Client: Which surface of the target, a nitrile hydratase beta subunit domain-containing protein from Pseudomonadota, does this 63-residue minibinder cover?

Target: MTAFAPGDNVLVRDDWPETGGAVHIRTPHYVRGMQGEIRAYLGRFPNPEDLAFARPAPELELYHVAFPLQAIWPEGRGDDEILIEIYETWLARP

Starting binder: PTEIIIDLALSDEDFLLLDEAVMSGRVYRSPIYEKDGEEYVNLYAELKNGEIVEIMPALVEER

Folding the sequences together gives this model.
């Protein structure tokens, strides 16, 4: 059983741990605080935030999350979308 | 509806470059092209020195 399913609306955490020191984050700054839609479950993978520091890395669920392209890039068209890989720990229900 | 789905998850280096480029408004993309029966778009970043570098090709899909 996965935390999210295709079609679910999600909110990307509006958090900036990079300001607190040495961290490794694979959630893009340009989507933090945005609402997106789960398009696919991609599987479970070791948390890259831990792997980067050679810590034990628990497996986390990874998703394709869709956002309106125009929300991110000025040259996007109205119904264009961008899919971004985001780990479950960066996602919440709106 | 016509949707273009671009998968942006990549190497650590390309991830950081794309993240910075989007935040600064210095990301560009090519026209859509076909390769091996699939559609792609190239994504580029403009460096601070004015050079344009390719970040990644991204897959394009219709929904």
């Amino acid at each position: 059983m996965t935390a999210f399913a295709p079609g679910d609306n999600v909110l990307v955490r509006d958090d900036w741990p990079e300001t607190g020191g040495a961290v490794h984050i694979r959630t893009p700054h340009y989507v933090r605080g945005m609402q997106g839609e789960i398009r696919a479950y991609l599987g479970r993978f070791p948390n890259p935030e831990d792997l980067a520091f050679a810590r034990p890395a628990p497996e986390l669920e990874l998703y394709h999350v869709a956002f309106p392209l125009q929300a991110i890039w000025p040259e996007g068209r109205g119904d264009d979308e961008i899919l971004i890989e985001i780990y479950e720990t960066w996602l919440a229900r709106p | 509806p016509t949707e273009i789905i671009i998968d942006l998850a990549l190497s650590d280096e390309d991830f950081l470059l794309l993240d910075e480029a989007v935040m600064s408004g210095r990301v560009y993309r090519s026209p859509i092209y076909e390769k091996d029966g699939e559609e792609y778009v190239n994504l580029y970043a403009e460096l601070k020195n004015g050079e344009i570098v390719e970040i990644m090709p991204a897959l394009v899909e219709e929904r």

Consultant: Its first strand pairs with the target strand at E81 and L83, its helix covers target H24 through Y30, and its sheet meets target W73. All structures and binding effects here are computed, not measured. The baseline is the best design so far.

Client: Binder T2 grazes target D79 and D80, and I5 rests on target L83. If T2E+I5F were the only difference, would binding stay the same?

Consultant: No, it is predicted to fall sharply, and no reliable pose emerges. Glutamate may be repelled by the two aspartates, or phenylalanine may fit poorly.

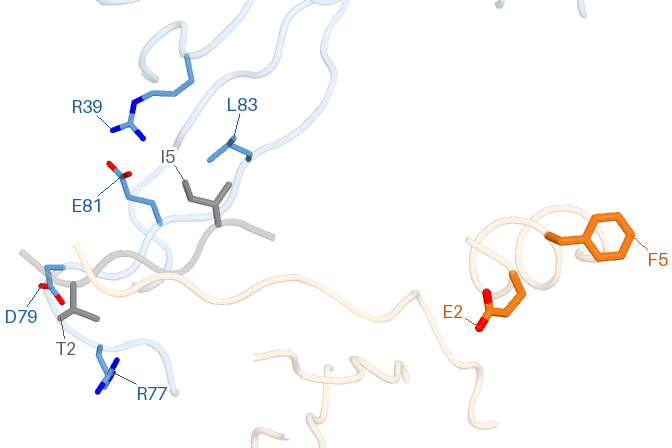
T2E+I5F laid onto the baseline pose, with old side chains gray, new ones orange, and target residues including D79, E81 and L83 blue. The close-ups each come from a single predicted structure, whose polar contacts are dashed; the text goes by what most predictions agree on, which may be fewer bonds.

Client: Binder L8 has no lasting contact, and R29 only brushes target L69, E75 and G76. Is L8E+R29M worth it?

Consultant: Probably, yes. A gain in binding is predicted, making this the baseline. E8 forms a salt bridge and a backbone hydrogen bond with target R26, and lies against target E85 despite their like charges. M29 settles against target L69 and W73. Charge pairing and nonpolar packing could both contribute.

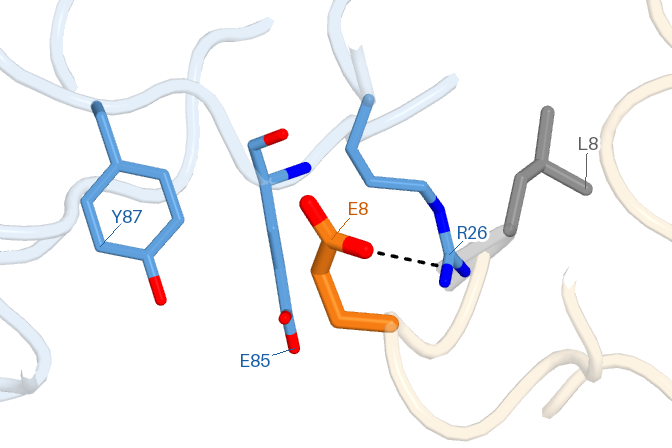
L8E near target R26, E85 and Y87, with the old binder laid onto the new pose.

Client: Binder I6 touches target I82 and pairs backbones with L83, while binder D19 touches target P28 and hydrogen-bonds to H29's side chain and backbone. True or false: I6L+D19L binds less well than the baseline.

Consultant: True, by a wide predicted margin, with no dependable pose. Leucine's side chain cannot make aspartate's hydrogen bonds, a likely cost, though I6L may also disturb the strand pairing.

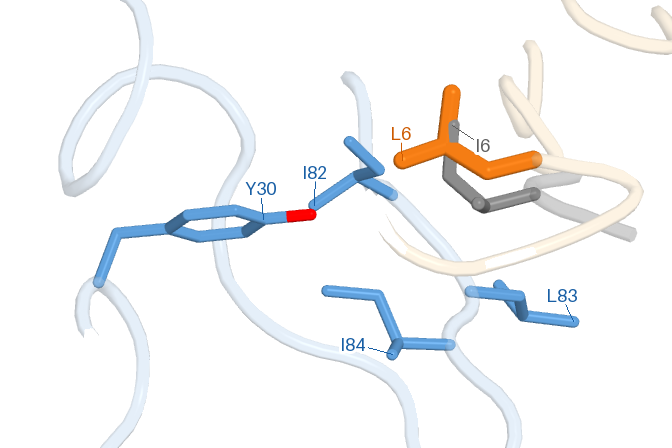
I6L beside target Y30, I82, L83 and I84.

Client: Binder E8 bridges to target R26, and M23 lies against target H29 and Y30. Would E8D+M23K leave binding unchanged?

Consultant: No, a decrease is predicted. D8 loses target R26 but stays near the negative E85, perhaps too short to reach the favorable partner. K23 hydrogen-bonds to target H29 but gives up Y30, which may cost something too.

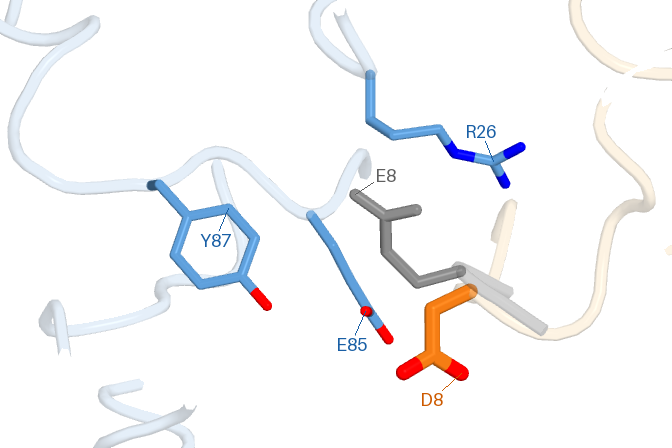
E8D beside target R26, E85 and Y87.

Client: Binder F15 covers target R26 and P28, and binder R63 touches target R39 and forms a salt bridge with E81. Is F15L+R63L worth making?

Consultant: Probably not; predicted binding drops steeply, and the binder's placement is uncertain. Losing the aromatic ring, the salt bridge or both could be responsible.

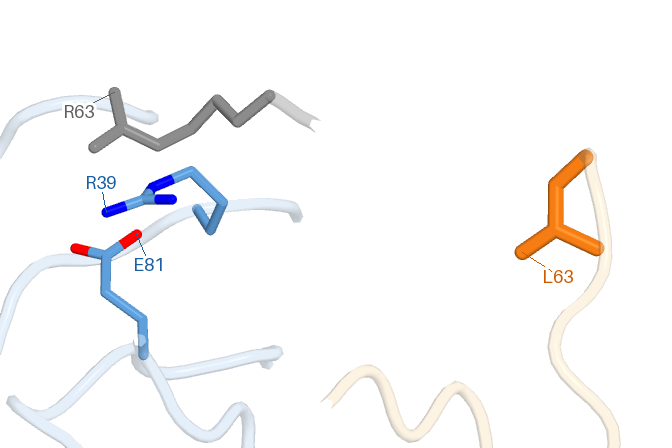
R63L laid onto the baseline pose, near target R39 and E81.

Client: Binder E3 forms a salt bridge with target R39, near E81 and L83, while binder D7 sits near target E85. True or false: E3D+D7K weakens binding.

Consultant: True, a large loss is predicted. Lysine looks like a sensible partner for E85, and the shorter aspartate might miss R39, but without a trustworthy pose the contacts cannot explain the result.

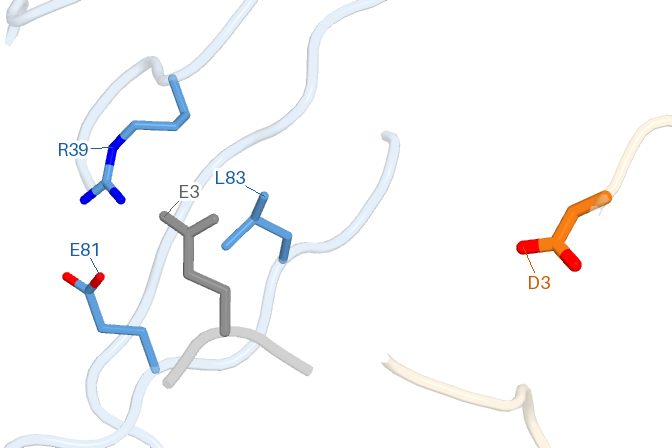
E3D laid onto the baseline pose, near target R39, E81 and L83.

Client: Binder E8 and F15 both contact target R26. With only E8W+F15Q changed, would binding hold steady?

Consultant: No, it is expected to fall a long way, with no convincing pose. Tryptophan removes the charge and glutamine removes the ring, so R26 plausibly loses two partners at once.

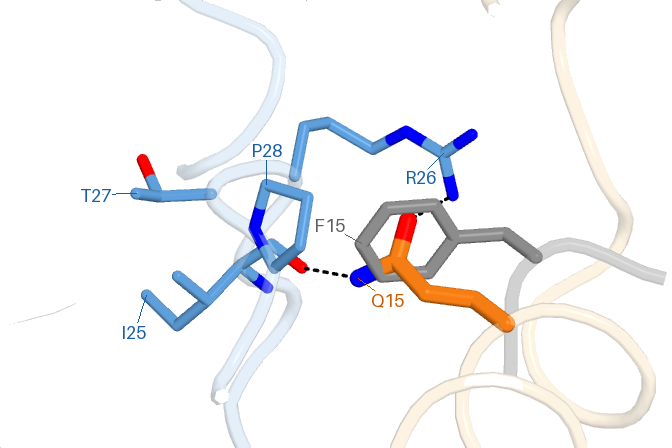
F15Q beside target I25, R26, T27 and P28.

Client: Besides meeting R26, binder E8 touches target E85 and F15 touches target P28. Is E8N+F15L worthwhile?

Consultant: Probably not; binding is predicted to fall. N8 makes a backbone hydrogen bond with target E85 but lets go of R26, while L15 keeps R26 and loses P28. Leucine seems to cover less of this loop, though either mutation could explain the decline.

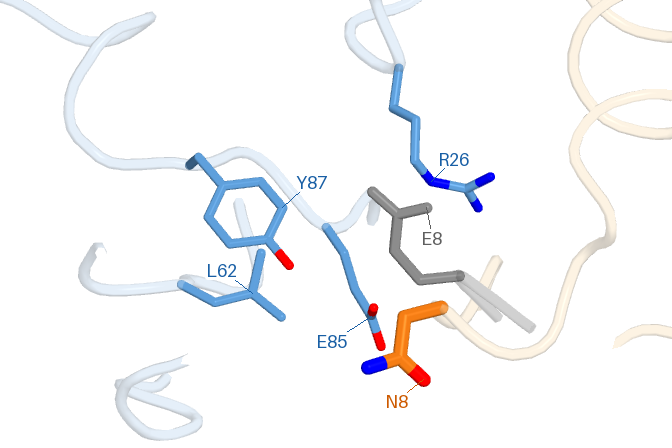
E8N beside target R26, L62, E85 and Y87.

Client: Binder E3 pairs with target R39, and Y28 skims target W73 and E75. True or false: E3A+Y28F no longer binds as well as the baseline.

Consultant: True, it is predicted to bind much less well, and its pose is unresolved. Alanine gives up the salt bridge and most of the side chain, but the hydroxyl lost from binder position 28 might also matter.

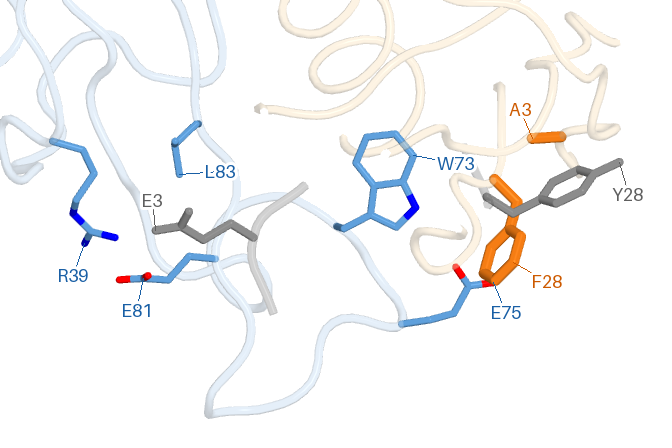
E3A+Y28F laid onto the baseline pose, near target R39, W73, E75, E81 and L83.

Client: Binder G25 hardly reaches target P74, and V27 rests on target W73 and P74. Would binding be the same with G25R+V27R?

Consultant: No, it is predicted to increase, and both mutations join the baseline. R27 keeps those contacts and adds a hydrogen bond to the backbone of target I72, while binder M29 gains one with target E75. Arginine probably suits position 27 because its long stem packs while its tip donates hydrogen bonds. Binder R25 makes no persistent contact, although an indirect contribution remains possible.

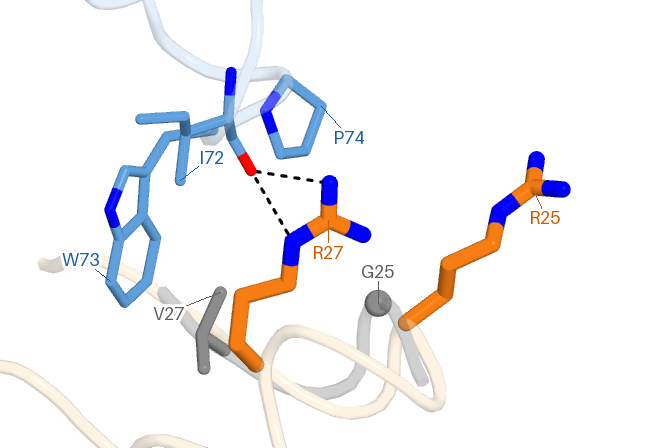
G25R+V27R beside target I72, W73 and P74.

Client: Binder E8 now has a backbone hydrogen bond to target R26 and touches E85, while binder F15 spans target R26, T27 and P28. Is E8K+F15L worth a try?

Consultant: Probably not; a large drop in binding is predicted. K8 scarcely meets E85 despite their opposite charges, and L15 retains only R26. Together they appear to loosen the hold on this target loop.

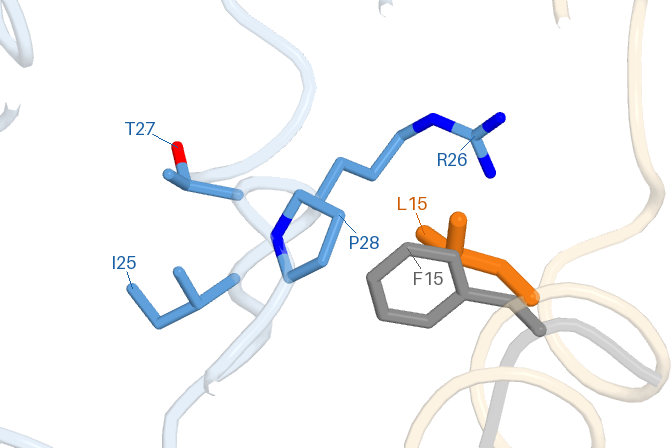
F15L beside target I25, R26, T27 and P28.

Client: Binder F15 sits on that same loop, and M29 contacts target W73 and E75. True or false: F15Y+M29Y binds less well.

Consultant: True, far less well in the prediction, with no reliable pose. An extra hydroxyl may not fit at position 15, or a rigid ring may be a poor substitute for flexible methionine.

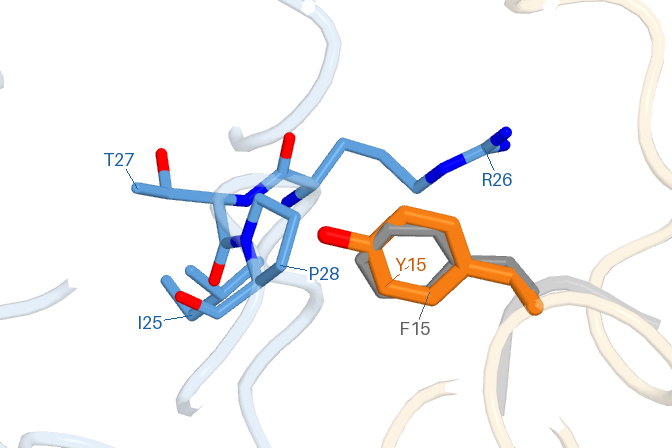
F15Y beside target I25, R26, T27 and P28.

Client: Binder I5 touches target L83, and E8 touches target R26 and E85. If I5Y+E8K were the only change, would binding stay level?

Consultant: No, it is predicted to decrease. Yet Y5 keeps L83 and adds target H64, while K8 makes backbone hydrogen bonds with target R26 and E85 and reaches L62. These added contacts do not explain the loss.

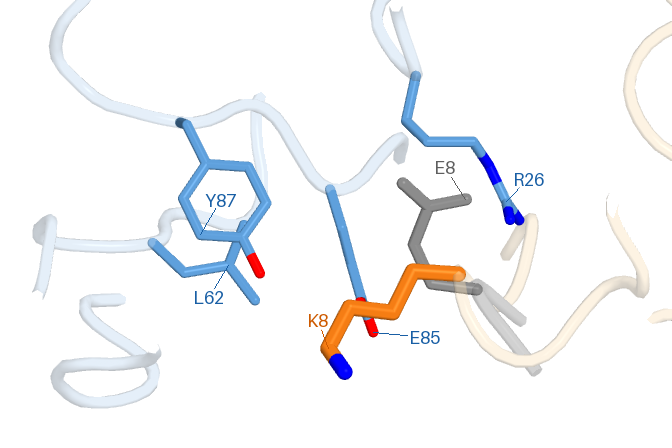
E8K beside target R26, L62, E85 and Y87.

Client: Binder D19 hydrogen-bonds to target H29, and R27 to the backbone of target I72. Would D19H+R27V pay off?

Consultant: Probably not; predicted binding falls heavily, and no clear pose remains. Valine at 27 supports a pose in earlier baselines, so suspicion falls mainly on D19H. The bulkier, usually neutral histidine may not reproduce aspartate's hydrogen bonds, though this mutant does not isolate it.

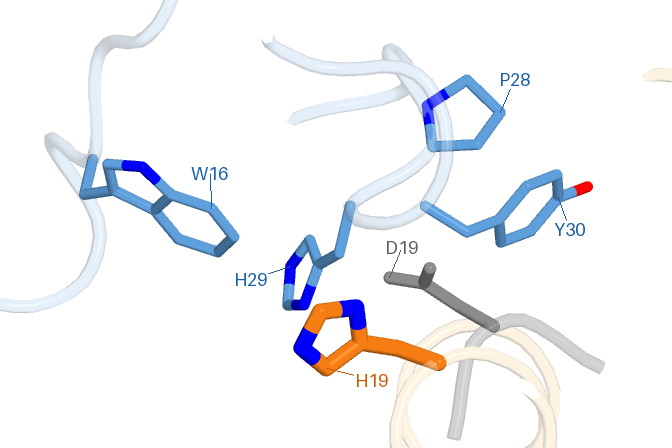
D19H beside target W16, P28, H29 and Y30.

Client: Binder E3 still bridges to target R39, near the acidic E81, and binder D7 is near target E85. True or false: E3Y+D7Y binds less well than the baseline.

Consultant: False; it is predicted to bind better and becomes the baseline. Y7 hydrogen-bonds to target Y30 and W73, nestles against Y30, I82 and I84, and pairs backbones with L83. Binder Y3 lies against target D80 and pairs backbones with E81, so the strands align differently than at the start. Tyrosine at 7 seems to suit a nonpolar patch with hydrogen-bonding partners, and removing two acids may ease repulsion. The credit cannot be divided, but the R39 salt bridge appears dispensable here.

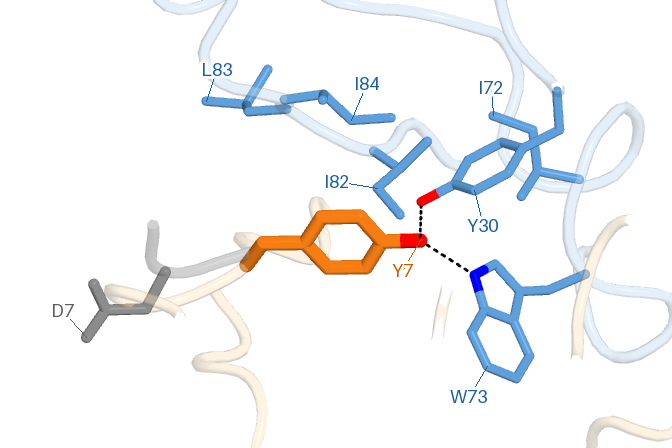
D7Y among target Y30, I72, W73, I82, L83 and I84.

Client: Binder Y3 contacts target D80 and E81, and L43 touches target W73. Would Y3F+L43F keep binding as it is?

Consultant: No, a large decrease is predicted. F3 still meets D80 and E81, and F43 still meets W73, but the pose shifts, and binder I5 loses target L69 and its backbone pairing with E81. The added bulk at 43 or the missing hydroxyl at 3 may favor a poorer strand alignment.

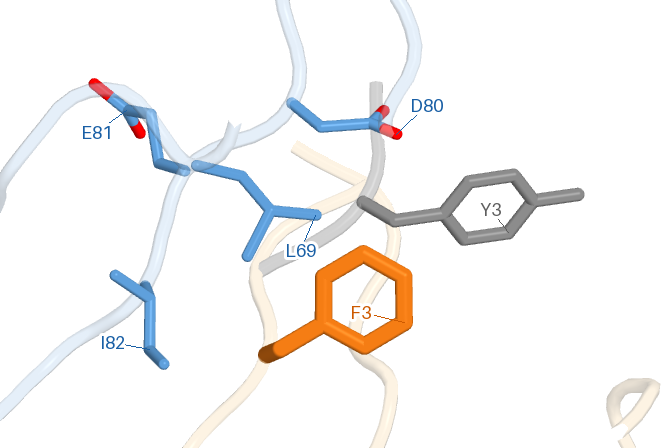
Y3F near target L69, D80, E81 and I82, with the old binder laid onto the new pose.

Client: Which design comes out best overall?

Consultant: The one carrying E3Y+D7Y+L8E+G25R+V27R+R29M. It is predicted to bind far better than the start, with a confidently modelled interface.

Final binder: PTYIIIYEALSDEDFLLLDEAVMSRRRYMSPIYEKDGEEYVNLYAELKNGEIVEIMPALVEER

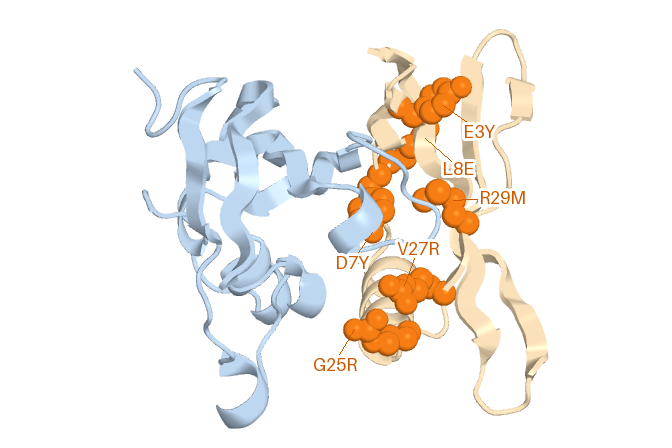
The final complex, with the target pale blue, the binder pale orange and side chains that differ from the start as orange spheres.

Client: What does this target want from a binder?

Consultant: The predictions favor three areas of contact, though paired mutations make each single-residue preference an inference. The first is a binder strand whose Y3, I5 and Y7 pair with the target backbone at E81 and L83, with tyrosine at 7 also reaching target Y30 and W73.

The second is the binder helix: acidic D12 against target R26, phenylalanine at 15 across target R26 to P28, aspartate at 19 bonding to target H29, and nonpolar V22 and M23 on target Y30. Nearby, glutamate is favored at binder position 8, although it has no steady contact in the final complex.

The third surrounds target W73, where the predictions favor the long, flexible binder side chains R27 and M29, alongside L43.

They disfavor the mutants that replace binder F15 or D19, shorten E3, or put aromatic rings at 5, 29 or 43. Placing lysine at 7 or 8 to meet target E85 brings no predicted gain in any pairing tried.